# Designing a minibinder for a bacterial DUF1573 protein

The target is a DUF1573 domain-containing protein from bacteria.

Target sequence: MKKLLLALAFIATGTFAFAQESNPNSPEISFETETIDYGTIDQGADGKREFVFTNTGKEPLIISNAQGSCGCTVPTWPREPIAPGEKAAIKVKYDTKRVGPFTKSVTIHSNAATSTKVIRIKGNVKKPEQVKTTPEKADKTSMMEESK

Starting binder: SLTAILIEIVRRIIAELERRLAAGGGRRQDAMIRNMLIRLYYTRHMLREMKREEDREEAAANQ

The predicted pose of the binder on its target:
Amino acid sequence: MKKLLLALAFIATGTFAFAQESNPNSPEISFETETIDYGTIDQGADGKREFVFTNTGKEPLIISNAQGSCGCTVPTWPREPIAPGEKAAIKVKYDTKRVGPFTKSVTIHSNAATSTKVIRIKGNVKKPEQVKTTPEKADKTSMMEESK
Amino acid sequence: SLTAILIEIVRRIIAELERRLAAGGGRRQDAMIRNMLIRLYYTRHMLREMKREEDREEAAANQ
């Protein structure tokens, strides 16, 4: 009972403190690029890309979650605090078995001043080209005239 | 050590909250979980730094 009451009091006071004004020293997440274009790639090609960012604020940046717009887009993010001025990366894996053009996003939640940040990937996955081994018209026409 | 015990407790809480977030819930619940994870990741970082300091002091004392 007493331990539970102490835990509830600690949680309650902590949550009220966080309802305060914006912090001018807040961490901030600054990406070198917010969109990566895979270009046109073959089915099954390497789907891994990295979004490098810097914490441009004065307090540790902590990422709590990163989520792709679909299951085909899987982010991985650092769980450790990123110190002021330090760089880190969001690693993103796209499922390149999915053929066709794609435009997908990853939503990043953090304690940054910009608490919800969206980065994007795009590209086009093409099927392996089927190779035709038989010439169509020119060879058949010539051969038919000669042989026949 | 007490620091090592606290790190393990925090690790377990983080793992459960991460599991719940991956499973998905309501918008409000997920936002609360994300805010708790921010605090827990920082707490774990500070506890790990304390543990490293304790280990350095113990190593120096055993010289």

All structures here are computed rather than measured, and every verdict on binding is a prediction drawn from a modeled interface.

1. The first replacement is H45W, in helix 2 of the binder. The starting design has no reliable pose, so H45 has no known partner. The mutant ranks better and becomes the parent sequence. W45 rests against target P81, and its broad ring probably suits that proline's nonpolar face.

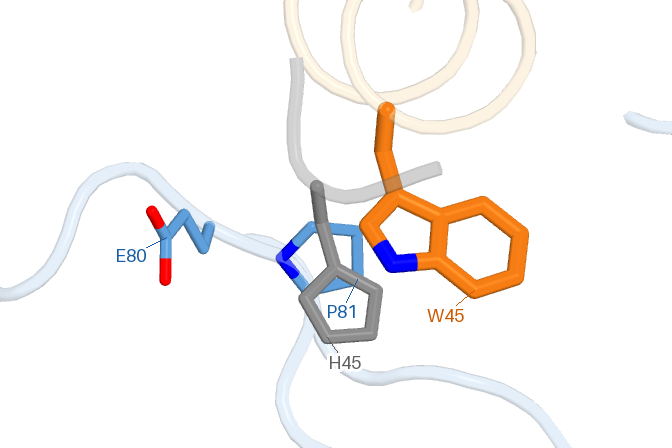
H45W beside target E80 and P81, with the old side chain in gray, the new one in orange and target residues in blue. Each close-up shows one of several predicted models, with close polar atoms joined by dashes; a bond that most other predictions lack is treated as absent in the text.

2. Y41K, also in helix 2, replaces a tyrosine that lies against target I62, S64 and R79. This mutant scores below the parent sequence and is dropped. The model can no longer place the binder with confidence, suggesting that this arrangement relies on the ring's packing.

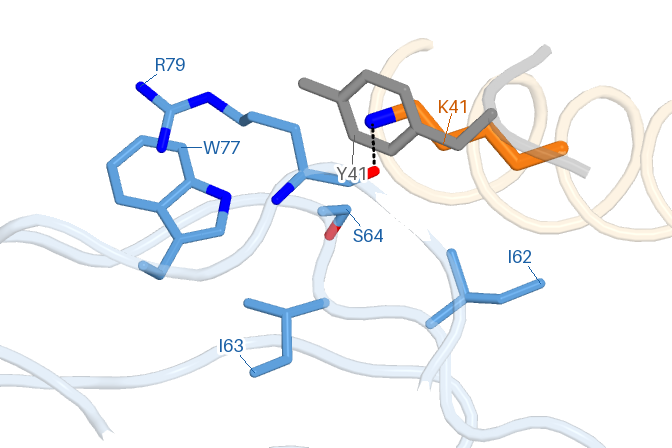
Y41K with target I62, I63, S64, W77 and R79.

3. I13A and E18K in helix 1 come together with Y42Q in helix 2. I13 has no lasting target contact, E18 forms a salt bridge with target R79, and Y42 leans on target I62. The combination is predicted to be strongly deleterious and is discarded. No dependable pose remains. Putting a positive charge near R79 or removing the ring from I62 could each be responsible, as could weaker packing within the binder.

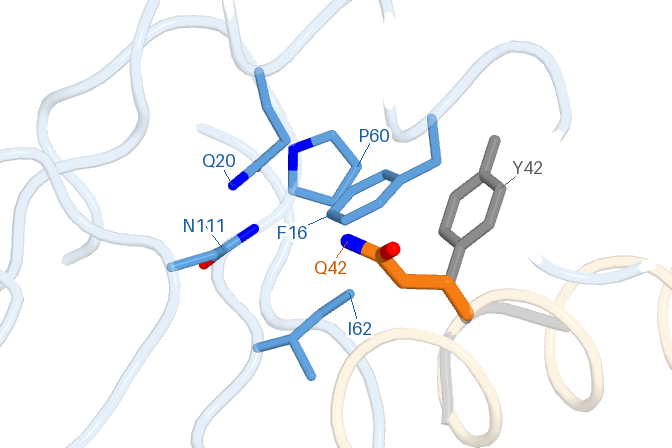
Y42Q, laid onto the parent sequence's pose, with target F16, Q20, P60, I62 and N111.

4. This mutant combines I5M and L21Q in helix 1 with Y41K. I5 has no regular partner on the target, L21 touches target N65, and Y41 covers target I62, S64 and R79. It scores far above the parent sequence, and all three replacements are carried forward. The binder shifts, and although M5 makes no lasting contact, Q21 hydrogen-bonds to the backbone of target S64. K41 lies along I62 and hydrogen-bonds to the backbone of R79. Binder Y42 and W45 now reach target P60, and binder R44 forms a salt bridge with target E80. Meanwhile, binder E18 loses its bridge to R79 and binder I38 leaves I62. Since Y41K alone is unfavorable, lysine seems to need the accompanying changes, perhaps because the new pose lets both Q21 and K41 reach the target backbone.

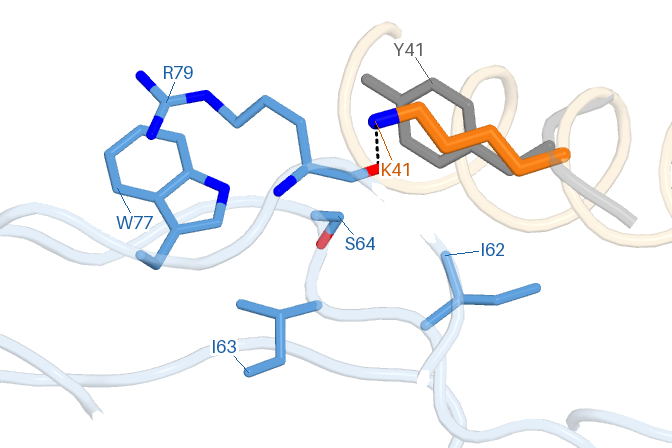
Y41K with target I62, I63, S64, W77 and R79.

5. L6F and I13W in helix 1 are joined by R27E in helix 2, all at positions without a consistent target contact. Together they are predicted to be neutral and are not kept. Neither the rings nor the reversed charge find a partner, which may explain the indifference.

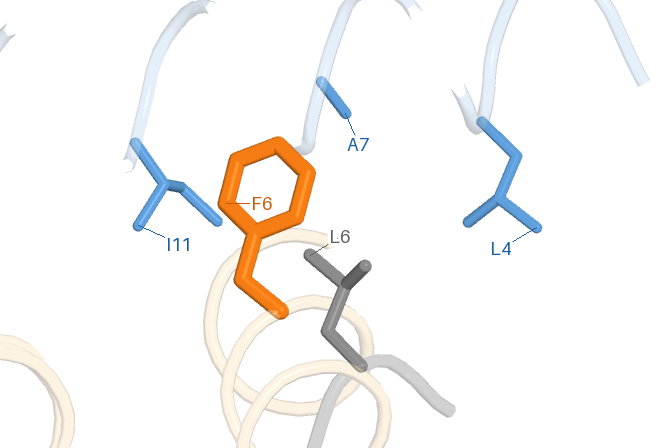
L6F with target L4, A7 and I11.

6. K41Y restores tyrosine where lysine touches target I62 and bonds to the backbone of R79. The mutant ranks far worse, so K41 stays. With tyrosine there is no trustworthy pose, although it is the preferred residue in mutant 2. With M5 and Q21 present, the site apparently favors a slender chain that can both cover I62 and reach a backbone carbonyl.

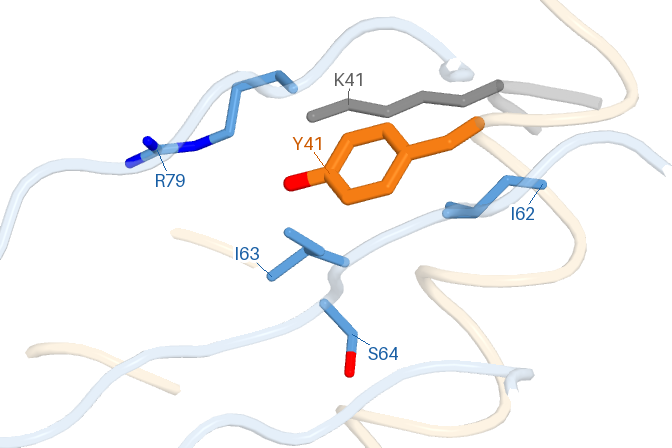
K41Y with target I62, I63, S64 and R79.

7. Next come L2E in helix 1 and R34Y and R39Y in helix 2. L2 has no stable target contact, R34 lies across target S64, N65 and H109, and R39 touches target T15. The set is computed to be highly unfavorable and is rejected. E2 finds no partner and Y39 still meets T15. Y34 keeps S64 and N65, even hydrogen-bonding to the latter, but loses H109. Arginine's flexible reach may matter more than that new bond, though the three effects cannot be separated.

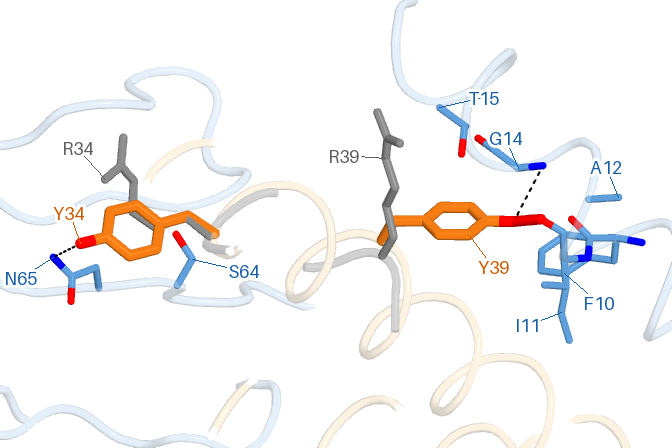
R34Y and R39Y with target F10, I11, A12, G14, T15, S64 and N65.

8. E49R reverses the charge of a helix 2 residue that does not engage the target. The replacement is predicted to be harmless but no improvement, and the parent sequence stands. R49 is likewise unengaged, so charge probably matters little here.

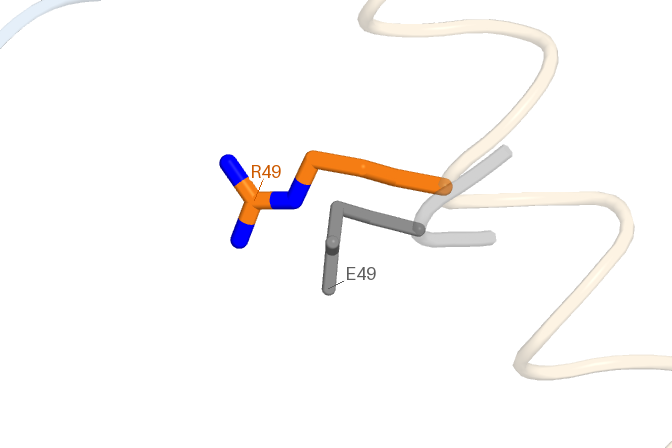
E49R, with no target residue close enough to draw.

9. E58A trims a glutamate near the end of helix 2, away from the target. The mutant ranks about level with the parent sequence and is set aside. The pose moves, but A58 has no partner either, consistent with a position that contributes little.

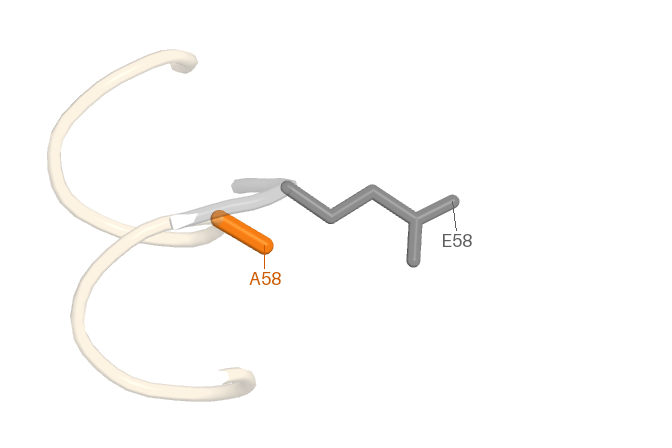
E58A, with no target residue close enough to draw.

10. N35P is paired with E58A, both in helix 2 and neither in regular contact with the target. The pair is predicted to be beneficial and enters the parent sequence. Neither new residue gains a contact, but the binder shifts so that its Q21 presses against target N65 and its D30 hydrogen-bonds to that same asparagine. Because E58A alone is neutral, N35P is the likelier cause. Proline often bends a helix and might reposition its neighbors, but that is an inference.

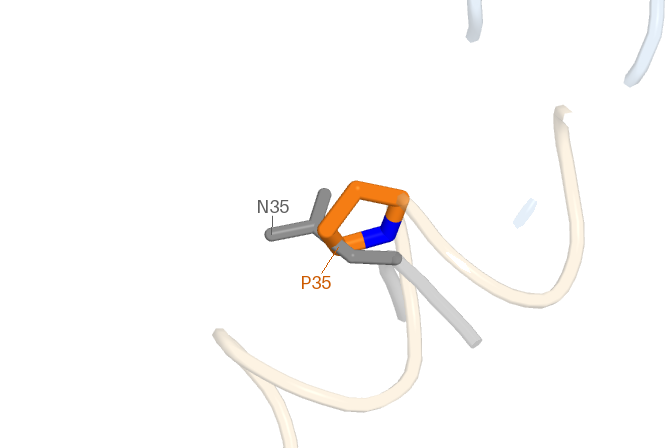
N35P, with no target residue close enough to draw.

11. Q21S accompanies R39I. Q21 bonds to the backbone of target S64 and touches N65, while R39 by now has no steady partner. The mutant scores far below the parent sequence and is not retained. Neither new side chain holds on to the target, and in the shifted pose binder D30 loses its bond to N65 and binder R34 leaves target H109. Serine is plausibly too short to stand in for glutamine, although R39I may contribute.

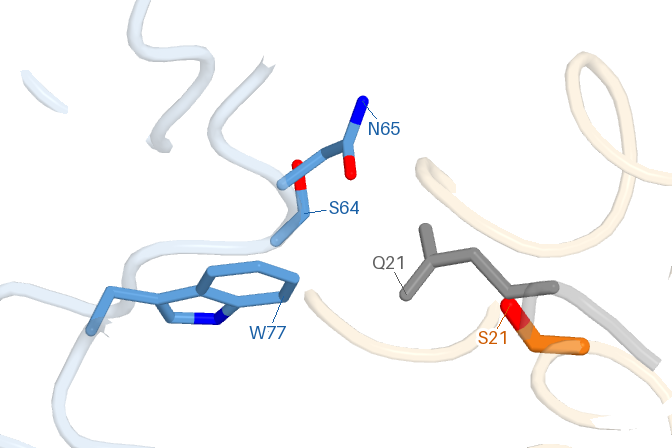
Q21S with target S64, N65 and W77.

12. I9F enlarges a helix 1 residue that has no persistent target contact. It is computed to be neutral, so I9 stays. F9 gains no partner, but the pose changes and binder L2 and M50 meet target L4. These contacts with the start of the target chain seem to add little.

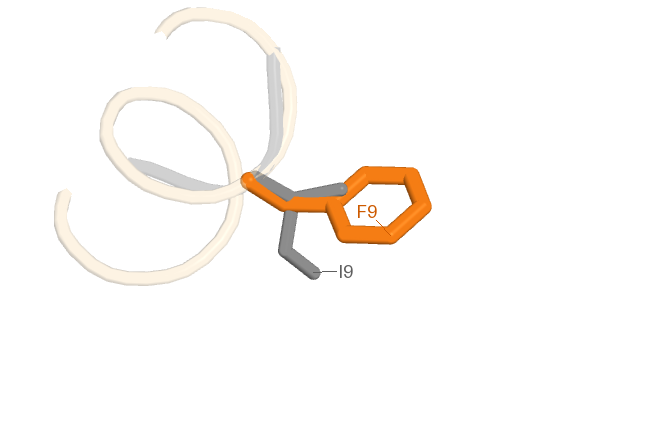
I9F, with the old binder laid onto the new pose and no target residue close enough to draw.

13. M36Q puts a polar side chain at a helix 2 position with no firm target contact. The ranking is essentially unchanged, and the replacement is left behind. Despite a shift in pose, Q36 also stays out of the interface, which probably explains the tolerance.

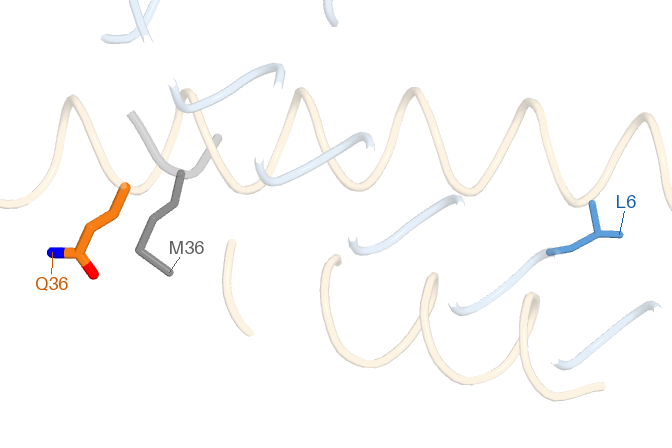
M36Q with target L6.

14. I38A and T43S shorten two side chains in helix 2. I38 nestles against target S64, S110 and N111, while T43 has no consistent partner. The pair is predicted to be very harmful and is dropped. The binder no longer has a reliable pose. Losing the bulk of I38 is the more obvious explanation, but neither replacement is tested alone.

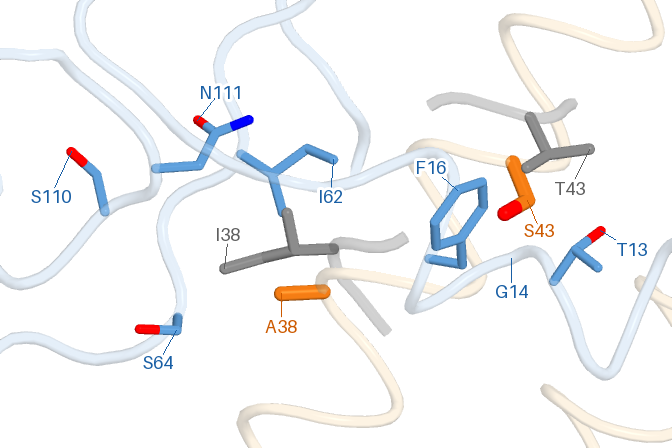
I38A and T43S with target T13, G14, F16, I62, S64, S110 and N111.

15. I13L and E18Q in helix 1 are combined with R39S. E18 only grazes target R79, and the other two have no lasting target contact. This mutant ranks far worse, leaving the parent sequence in place. Q18 still brushes R79, and L13 and S39 remain unengaged, so the contacts do not explain the drop.

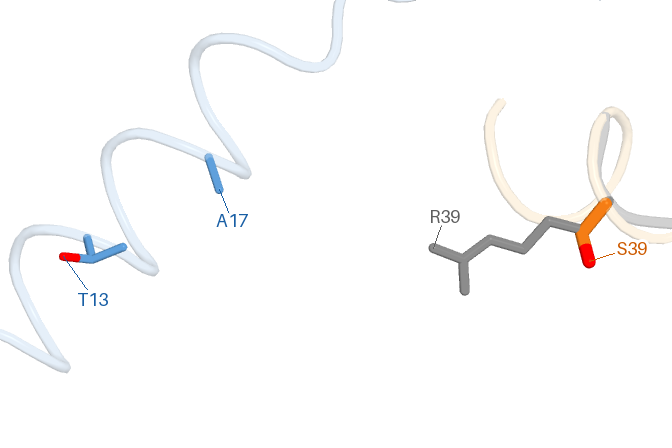
R39S with target T13 and A17.

16. W45I puts a smaller, branched side chain in place of the ring that spans target P60, P81 and A83. The replacement is computed to be unfavorable, and W45 is retained. I45 touches both prolines but misses A83, and as the pose shifts, binder I38 trades target S110 for I62. Tryptophan ranks above both histidine and isoleucine here, suggesting that this patch rewards a broad nonpolar surface.

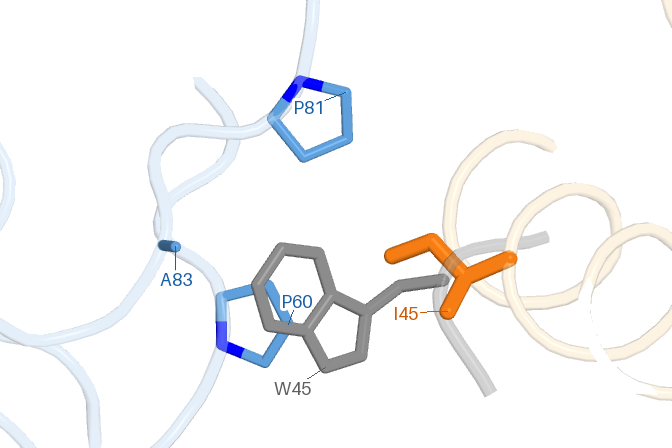
W45I with target P60, P81 and A83.

The best design is mutant 10, which carries I5M, L21Q, N35P, Y41K, H45W and E58A. It ranks far better than the start and has a confidently predicted interface.

Final binder: SLTAMLIEIVRRIIAELERRQAAGGGRRQDAMIRPMLIRLKYTRWMLREMKREEDREAAAANQ

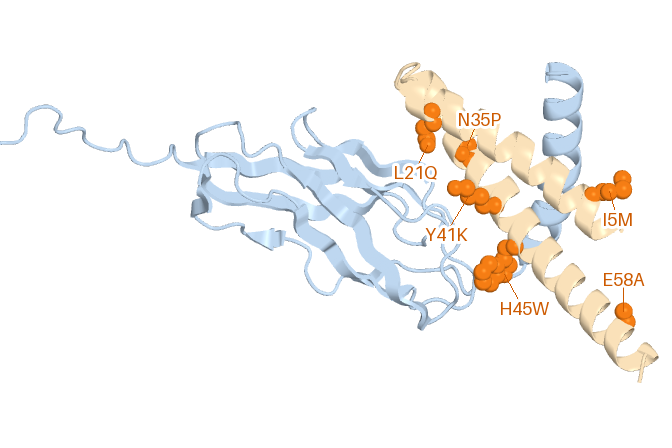
The whole final complex, with the target in pale blue, the binder in pale orange and side chains that differ from the start as orange spheres.

The predictions favor a binder whose second helix covers the target's nonpolar loop residues and adjoining polar strands. The clearest preferences are for tryptophan at binder position 45, over target P60, P81 and A83, and for lysine at 41, along target I62 and bonded to the backbone of R79. That lysine is favored only in the company of M5 and Q21.

Evidence from combined replacements also supports a long polar side chain at binder position 21 to reach the backbone of target S64, and arginine at 34 to span target S64, N65 and H109. It points to nonpolar bulk at 38, against target S64, S110 and N111, and a ring at 42, over target P60 and I62. Binder D30 bonds to target N65, apparently helped by proline at 35, while binder R44 and R48 form salt bridges with target E80. These last three contact residues are never varied.

The predictions discourage shrinking binder positions 21, 38, 42 or 45, or returning to tyrosine at 41 in this background. Changing R39 also calls for caution, since every mutant that does so ranks far worse, though always with other replacements present. The replacements tried alone at 9, 36, 49 and 58, which make no steady target contact, are predicted to make little difference.